Mutating an antibody Fv against a PHA accumulation regulator domain

An arginine on one strand of the target lies among three acidic side chains and a leucine of the starting antibody. Around it, the site takes in two tyrosines, a loop bearing a glutamate, and part of a helix. The target is a PHA accumulation regulator DNA-binding N-terminal domain-containing protein from Pseudomonadota, possibly a single domain of it.

Target sequence: MSSKKSPPIRHLRRYGGCRLYDPESKVYLSASDLEHLIRQGVRISVREVETGQDVTHEVIPPSPH

Starting Fv: VH: EVQLVQSGAEVKKPGESLKISCKGSGYTSDDYLLGWVRQMPGKGLEWMGIIDSEVSYTRYSPSFQGQVTISADKSITTAYLQWSSLKASDTAMYYCARRDLSSDRGYEYWGQGTLVTVSS VL: DIVMTQTPLSSPVTLGQPASISCRSSQSLLYSDGNNYLSWLQQRPGQPPRLLIYKASNRASGVPDRFSGSGAGTDFTLKISRVEAEDVGVYYCMQNNKVPYTFGGGTKVEIK

Computed backbone of the complex, before any changes:
Amino acid sequence: MSSKKSPPIRHLRRYGGCRLYDPESKVYLSASDLEHLIRQGVRISVREVETGQDVTHEVIPPSPH
Amino acid sequence: EVQLVQSGAEVKKPGESLKISCKGSGYTSDDYLLGWVRQMPGKGLEWMGIIDSEVSYTRYSPSFQGQVTISADKSITTAYLQWSSLKASDTAMYYCARRDLSSDRGYEYWGQGTLVTVSS
Amino acid sequence: DIVMTQTPLSSPVTLGQPASISCRSSQSLLYSDGNNYLSWLQQRPGQPPRLLIYKASNRASGVPDRFSGSGAGTDFTLKISRVEAEDVGVYYCMQNNKVPYTFGGGTKVEIK
Repeated sequence: MSSKKSPPIRHLRRYGGCRLYDPESKVYLSASDLEHLIRQGVRISVREVETGQDVTHEVIPPSPH
Repeated sequence: EVQLVQSGAEVKKPGESLKISCKGSGYTSDDYLLGWVRQMPGKGLEWMGIIDSEVSYTRYSPSFQGQVTISADKSITTAYLQWSSLKASDTAMYYCARRDLSSDRGYEYWGQGTLVTVSS
Repeated sequence: DIVMTQTPLSSPVTLGQPASISCRSSQSLLYSDGNNYLSWLQQRPGQPPRLLIYKASNRASGVPDRFSGSGAGTDFTLKISRVEAEDVGVYYCMQNNKVPYTFGGGTKVEIK
């Protein structure tokens, strides 16, 4: 285990504006899977594949209180 | 070092099929897109489409949808552009380009080009 | 489709002097992530395109610091602070904010 002070960012791909893919685990993520990662405190970054846009804010909306 | 090596120049007649290739080497990541760009003689650049070979996802420019097929063989790191029936207007230089999705830097690597000449 | 308009079409420049190339898009290239999805490419005579600038202002790897990009929204500029002989070629802007990606018509830079 490295001496990292925070978990690395999990980089996901989005295809066609809707399907999320995790290239690290090589599976598509359901909404439930994504919620699980977020609840575990995993930092997520999502990129729209066809444009390269960072779409994280569309997939993981800001935390309401 | 990342390199893209394209197949050699082609001289064809109208109606013939053709498949040209773009072979990658020196990749440090499987996380990339491969795009195809056309440059007609003396003209500018035109985007044709992209492929993400990880999941075989393709997206075409509307101008090229149904006109060409973009495909890939991930096992040999090679992307393809193919025509079922060439036209004289397909005479052009064709470039492949790689965009590394993990580095967030756009289409950083380009192949040397494949000249396709279609004439009777 | 987003139309990309480059000016000038030709830019003859004295060696060692600056060059400036303008690119205007028919729609904003600013995405809600805060980035402008605009690239600049260089094509030297007889060579493939080469990425110079991505996301409006970031230099690609190995690109000399005499190249700089600026602008936002619909209006972008590529500057070469001191043109060298190796900078001769055609320069293109390209947007990838919306499919299909589109290019400007190109600007030929040449030494006069």

All structures and outcomes described here are computed predictions, and none has been measured. Numbering runs sequentially along each chain. Binder residues are marked VH or VL, and unmarked residues belong to the target. Each variant is made from the best design so far, called the reference, and compared with it.

1. VH Leu33 to Phe is combined with VH Arg99 to Glu. The leucine rests against Val49, while the arginine only grazes Val49, Thr51 and Gly52. With both mutations present, the binder's hold is predicted to loosen greatly. No reliable binding geometry emerges. The ring may crowd Val49, or the reversed charge may suit this acidic loop poorly, but the effects cannot be separated.

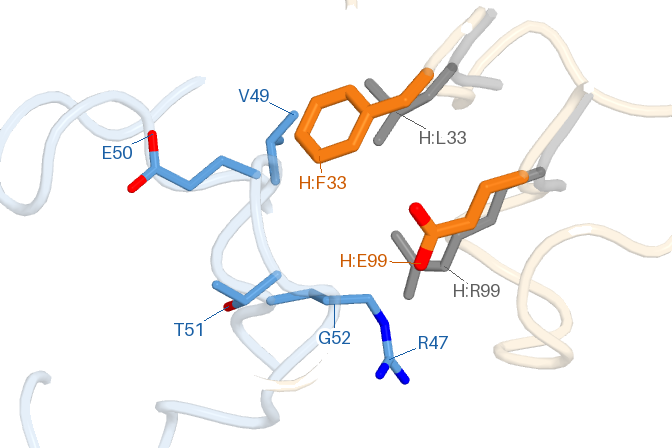
VH Leu33 to Phe and VH Arg99 to Glu are overlaid on the reference pose near Val49, Thr51 and Gly52, with old side chains gray, new ones orange and target residues blue. Here and below, any dashes link polar atoms that lie close in one sampled model; a bond that most other predictions lack is treated as absent in the text.

2. VH Tyr57 to Phe removes the hydroxyl from a CDR-H2 residue that lies against Tyr15 and hydrogen bonds to Glu50. Following this mutation, predicted binding is essentially unaltered, and the reference stands. Phenylalanine keeps the Tyr15 contact without the hydrogen bond, which suggests that the hydroxyl adds little.

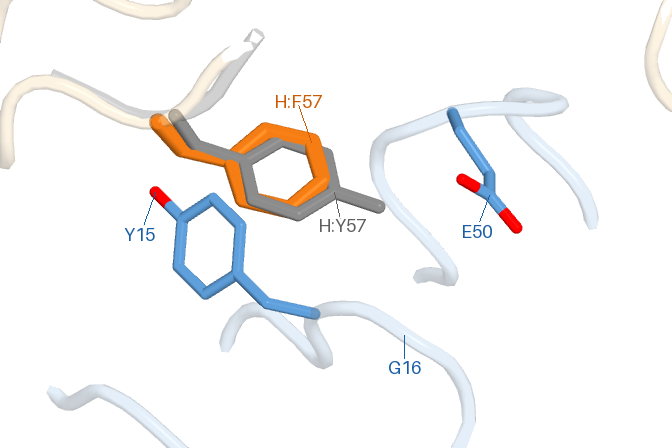
VH Tyr57 to Phe is shown with Tyr15, Gly16 and Glu50.

3. VL Asn97 to Leu alters a CDR-L3 residue that hydrogen bonds to Gln53 through both backbone and side chain. After the change, the modelled binder holds on more loosely than the reference does, and its placement is uncertain. Leucine is similar in size but has no amide, so the loss of a polar partner for Gln53 is a plausible cause.

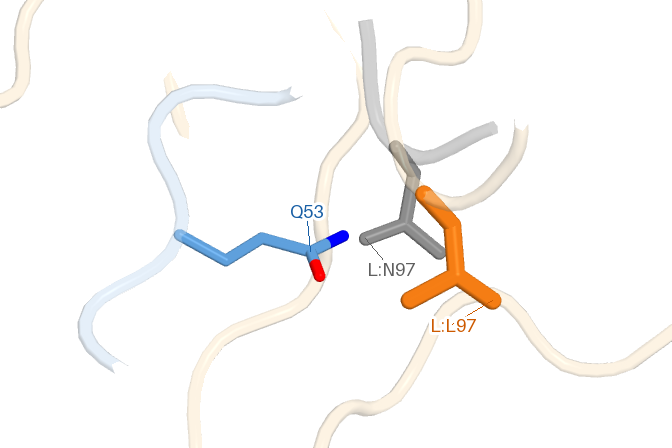
VL Asn97 to Leu is shown with Gln53.

4. VH Asp52 to Arg reverses a charge in CDR-H2. The aspartate forms a salt bridge with Arg13, and both touches and hydrogen bonds to Tyr15. It would seem that the mutation leaves predicted affinity far lower. The complex cannot be modelled with confidence, probably because a long cation now faces the positive Arg13.

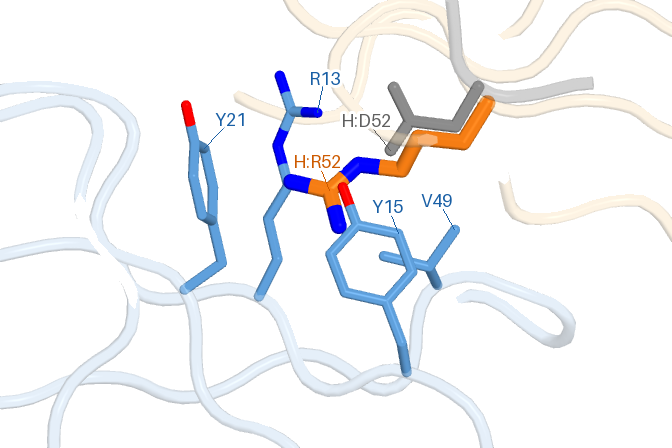
VH Asp52 to Arg is overlaid on the reference pose beside Arg13, Tyr15, Tyr21 and Val49.

5. VL Ser32 to Asn enlarges a CDR-L1 residue that sits against His57 and hydrogen bonds to it. With asparagine present, the binder's grip is expected to stay about the same, and the mutation is not kept. Both contacts persist, and VH Tyr57 gains a hydrogen bond to the Gly16 backbone. His57 apparently accepts either small polar partner.

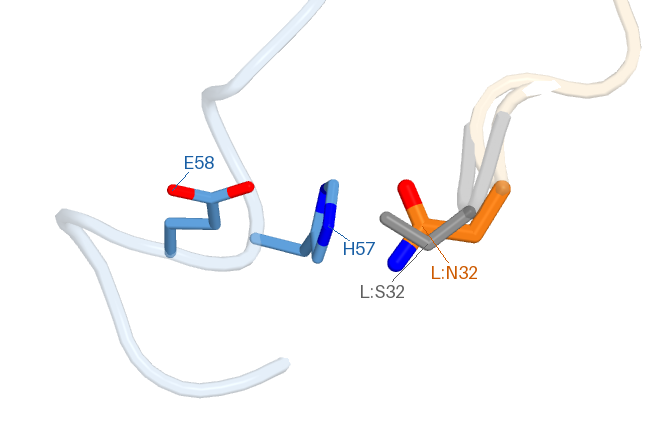
VL Ser32 to Asn is shown with His57 and Glu58.

6. VH Asp52 to Glu lengthens the acid that engages Arg13 and Tyr15. Following this mutation, computed binding is little changed, so aspartate stays. Glutamate retains the Tyr15 contacts but not the salt bridge. Elsewhere, VH Tyr57 bonds to the Gly16 backbone and VH Asp104 stops packing against Arg47. A negative charge near Arg13 may suffice even without direct pairing.

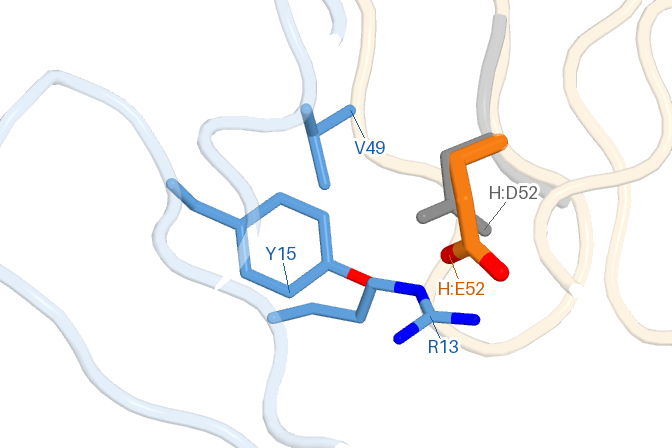
VH Asp52 to Glu is shown with Arg13, Tyr15 and Val49.

7. VH Tyr57 to Asn accompanies VH Leu101 to Phe. The tyrosine contacts Tyr15 and Glu50, and the leucine, in CDR-H3, leans on Arg13. After both changes, the binder is predicted to hold on much more loosely than the reference does. No dependable pose is found. Lost packing at Tyr15 and crowding at Arg13 are both possible causes.

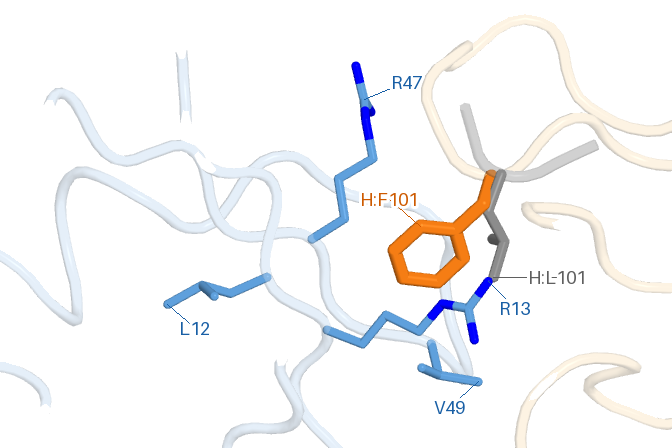
VH Leu101 to Phe is shown with Leu12, Arg13, Arg47 and Val49.

8. VH Arg99 to Thr is paired with VL Asn96 to Leu. The arginine skims the target loop around Thr51, and the asparagine hydrogen bonds to the Thr51 backbone. The pair appears to leave computed affinity lower, with no trustworthy contacts to inspect. A leucine side chain cannot make that hydrogen bond, although shortening the arginine could matter as much.

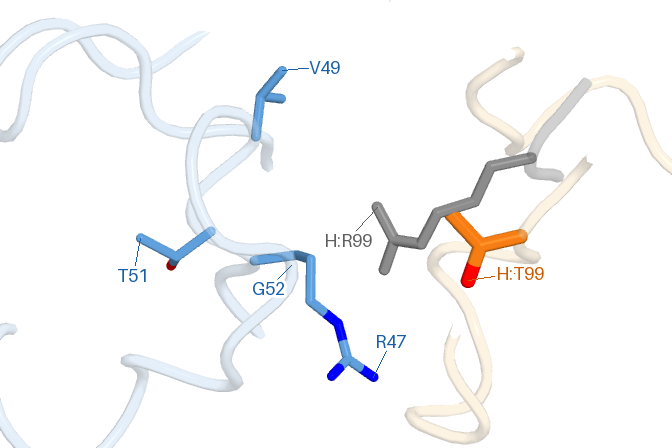
VH Arg99 to Thr is shown with Arg47, Val49, Thr51 and Gly52.

9. VH Tyr57 to Glu puts an acid in place of the ring beside Tyr15 and Glu50. With glutamate present, the binder's hold is predicted to loosen, and the pose becomes uncertain. Since phenylalanine is tolerated here, the likely causes are loss of the ring and repulsion from Glu50.

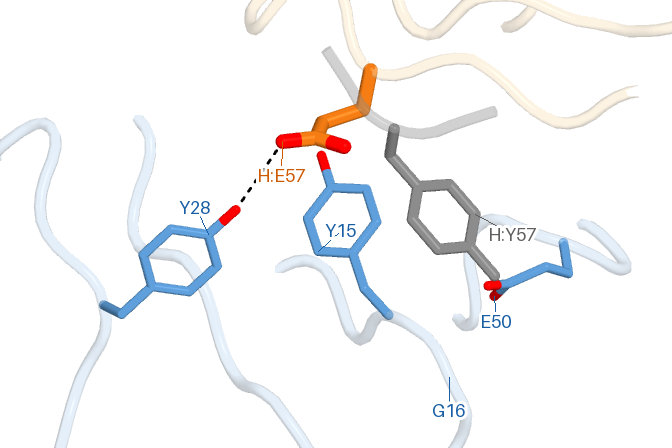
VH Tyr57 to Glu is shown with Tyr15, Gly16, Tyr28 and Glu50.

10. VL Tyr101 to Leu shrinks a CDR-L3 residue that presses against Glu50 and hydrogen bonds to its backbone. Following this mutation, predicted binding is enhanced, and the variant becomes the reference. Leucine only brushes Glu50. Elsewhere, VL Tyr31 gains contact with His57, VL Lys55 no longer sits near the like-charged Arg47, and VH Glu54 loses its packing against Arg13. The local losses do not explain the gain, but the smaller side chain may let the interface settle more favorably.

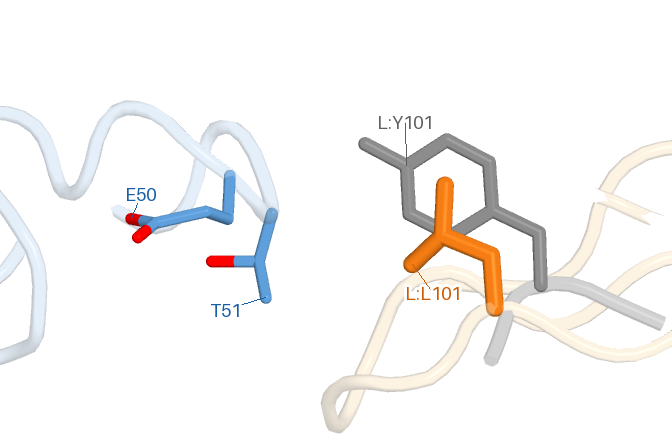
VL Tyr101 to Leu is shown with Glu50 and Thr51.

11. VH Ser103 to Thr adds a methyl group to a CDR-H3 residue with no persistent target contact. After the change, the modelled binder holds on about as tightly as the reference, which is retained. Threonine also stays clear of the target. VH Leu101 gains a backbone hydrogen bond to Arg47 while VL Lys55 returns to that arginine's vicinity, and these effects may offset each other.

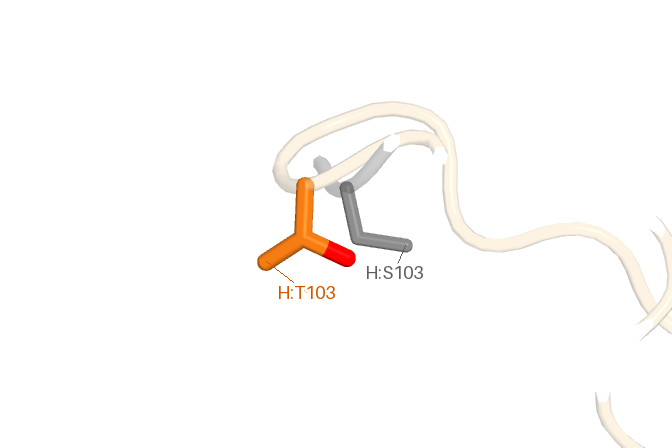
VH Ser103 to Thr is shown, with no target residue near enough to draw.

12. VH Leu34 to Asp, in CDR-H1, comes with VH Ser53 to Pro, in CDR-H2. Neither original residue consistently touches the target. It would seem that the pair leaves predicted affinity higher, and both mutations pass into the new reference. The new residues make no lasting contact either, so contacts do not explain the result. They adjoin VH Leu33 and VH Asp52, respectively, and either might help position its loop.

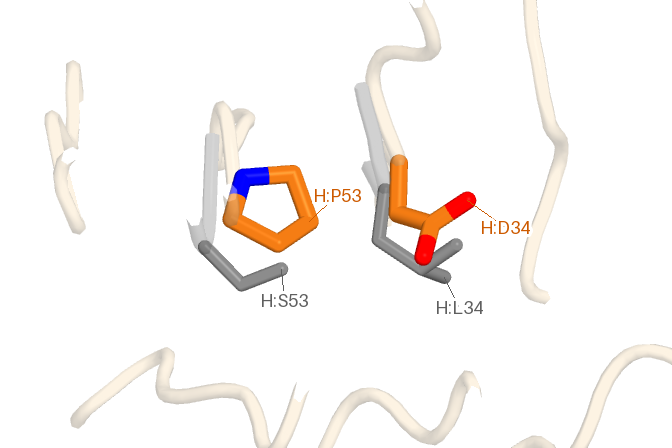
VH Leu34 to Asp and VH Ser53 to Pro are shown, with no target residue near enough to draw.

13. VH Tyr57 to Val is combined with VL Tyr31 to Arg. In the current reference, the VH tyrosine lies against Tyr15 and Glu50 and hydrogen bonds to Glu50 and the Gly16 backbone. The VL tyrosine touches Gln53, Val55 and His57 and hydrogen bonds to Glu58. With both mutations present, the predicted hold loosens sharply, and no convincing pose remains. Neither replacement offers a broad aromatic face, which probably costs packing, though each one's share is unknown.

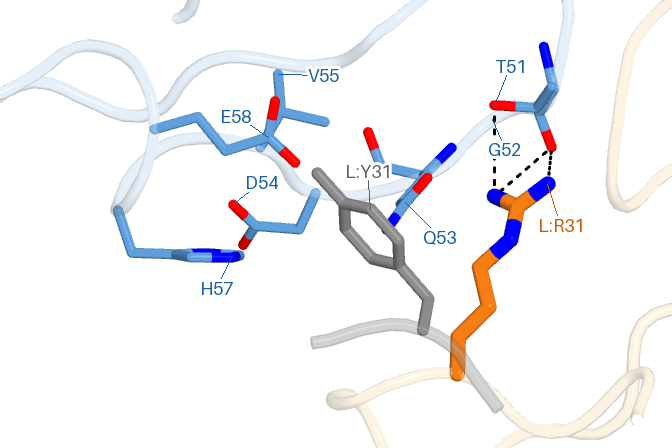
VL Tyr31 to Arg is shown with nearby residues including Gln53, Val55, His57 and Glu58.

14. VH Tyr57 to Ile replaces the same partner of Tyr15, Gly16 and Glu50, while VH Arg99 to Gly removes a side chain that now hydrogen bonds to the Val49 backbone. Following these mutations, computed binding is greatly reduced. Isoleucine keeps only the Tyr15 contact, glycine makes no stable contact, and VL Asp33 lets go of Asp54. VH Ile50 gains packing against Glu50 and VH Leu101 a backbone hydrogen bond to Arg47, apparently too little to compensate.

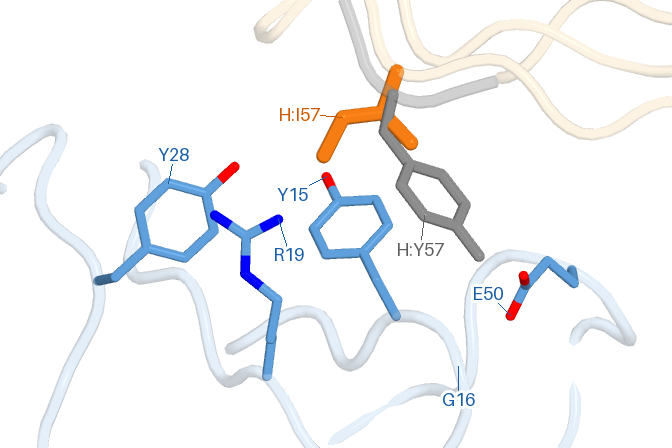
VH Tyr57 to Ile is shown with nearby residues including Tyr15, Gly16 and Glu50.

15. VH Asp104 to Asn neutralizes a CDR-H3 residue resting against Arg47, and VL Leu101 to Ile reshapes the side chain that brushes Glu50. After both changes, the binder is expected to hold on about as tightly as the reference does, and neither is kept. Asparagine still meets Arg47, and also touches Gly52 and bonds to its backbone. Isoleucine scarcely reaches Glu50. The charge at VH position 104 seems dispensable, unless the mutations mask each other.

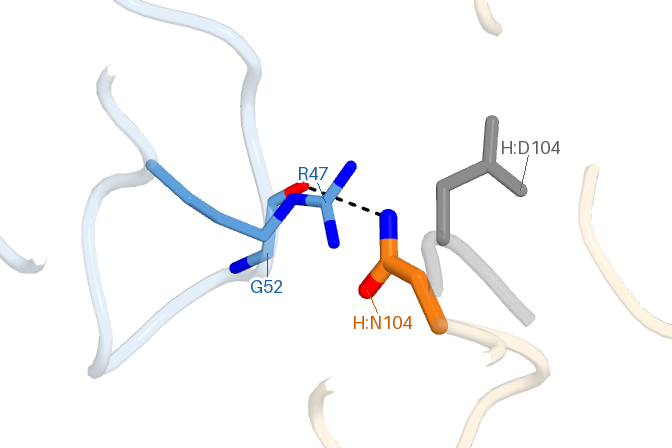
VH Asp104 to Asn is shown with Arg47 and Gly52.

16. VH Asp52 to Gln substitutes a neutral amide for the acid that engages Arg13 and Tyr15. The mutation appears to leave predicted affinity lower. Glutamine keeps the Tyr15 contacts and loses the salt bridge, although VH Glu54 forms one with Arg13. The similarly sized glutamate also loses the bridge in variant 6, yet is tolerated, which points to negative charge as the useful property.

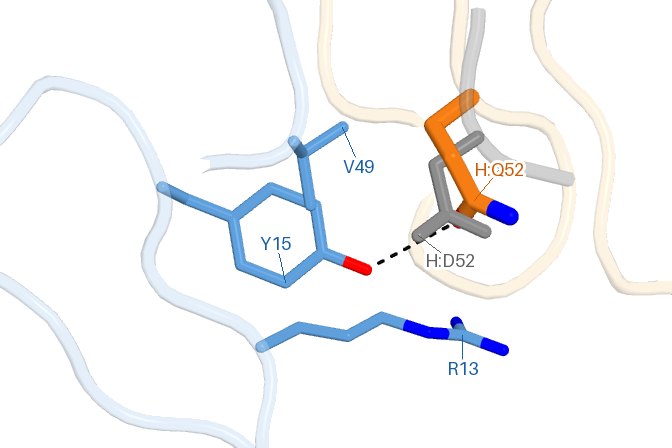
VH Asp52 to Gln is shown with Arg13, Tyr15 and Val49.

17. VH Val55 to Tyr is paired with VL Tyr31 to Leu. The valine nestles against Tyr15 and Tyr21, and the tyrosine contacts Gln53, Val55, His57 and Glu58. With both mutations present, the binder's hold is predicted to loosen greatly, and its position cannot be assigned reliably. Excess bulk beside the target tyrosines, lost contacts at the helix, or both could be responsible.

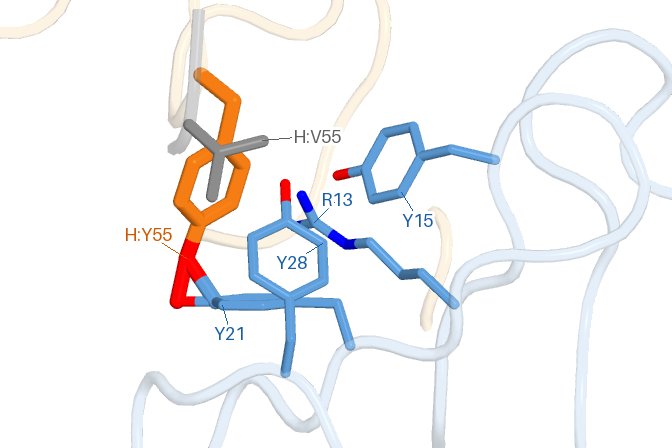
VH Val55 to Tyr is shown with Arg13, Tyr15, Tyr21 and Tyr28.

The best design overall is variant 12, which carries VH Leu34 to Asp, VH Ser53 to Pro and VL Tyr101 to Leu. It is predicted to bind far better than the starting Fv, and its interface is modelled with moderate confidence.

Final Fv: VH: EVQLVQSGAEVKKPGESLKISCKGSGYTSDDYLDGWVRQMPGKGLEWMGIIDPEVSYTRYSPSFQGQVTISADKSITTAYLQWSSLKASDTAMYYCARRDLSSDRGYEYWGQGTLVTVSS VL: DIVMTQTPLSSPVTLGQPASISCRSSQSLLYSDGNNYLSWLQQRPGQPPRLLIYKASNRASGVPDRFSGSGAGTDFTLKISRVEAEDVGVYYCMQNNKVPLTFGGGTKVEIK

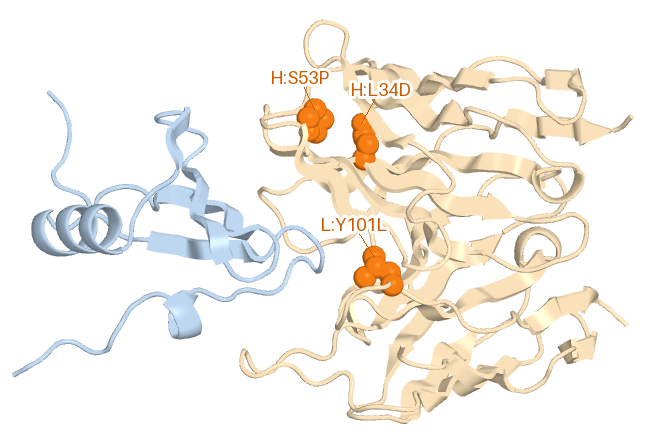
The final complex is shown with the target pale blue, the binder pale orange and side chains that differ from the start as orange spheres.

Along the target's strands, the predictions favor an acid at VH 52 near Arg13, where VH Asp31 and VH Glu54 also make contact, and an aromatic ring, tyrosine or phenylalanine, at VH 57 against Tyr15. Along the loop and helix, they favor a hydrogen-bonding side chain at VL 97 for Gln53 and an aliphatic one in place of tyrosine at VL 101, while serine or asparagine serves at VL 32. Away from direct contact, VH Asp34 and VH Pro53 are favored as a pair.

The predictions argue against arginine or a neutral amide at VH 52, an acid at VH 57, and leucine at VL 97. VH Leu33, VH Val55, VH Arg99, VH Leu101, VL Tyr31 and VL Asn96 also seem best retained, though the evidence for each comes only from paired mutations.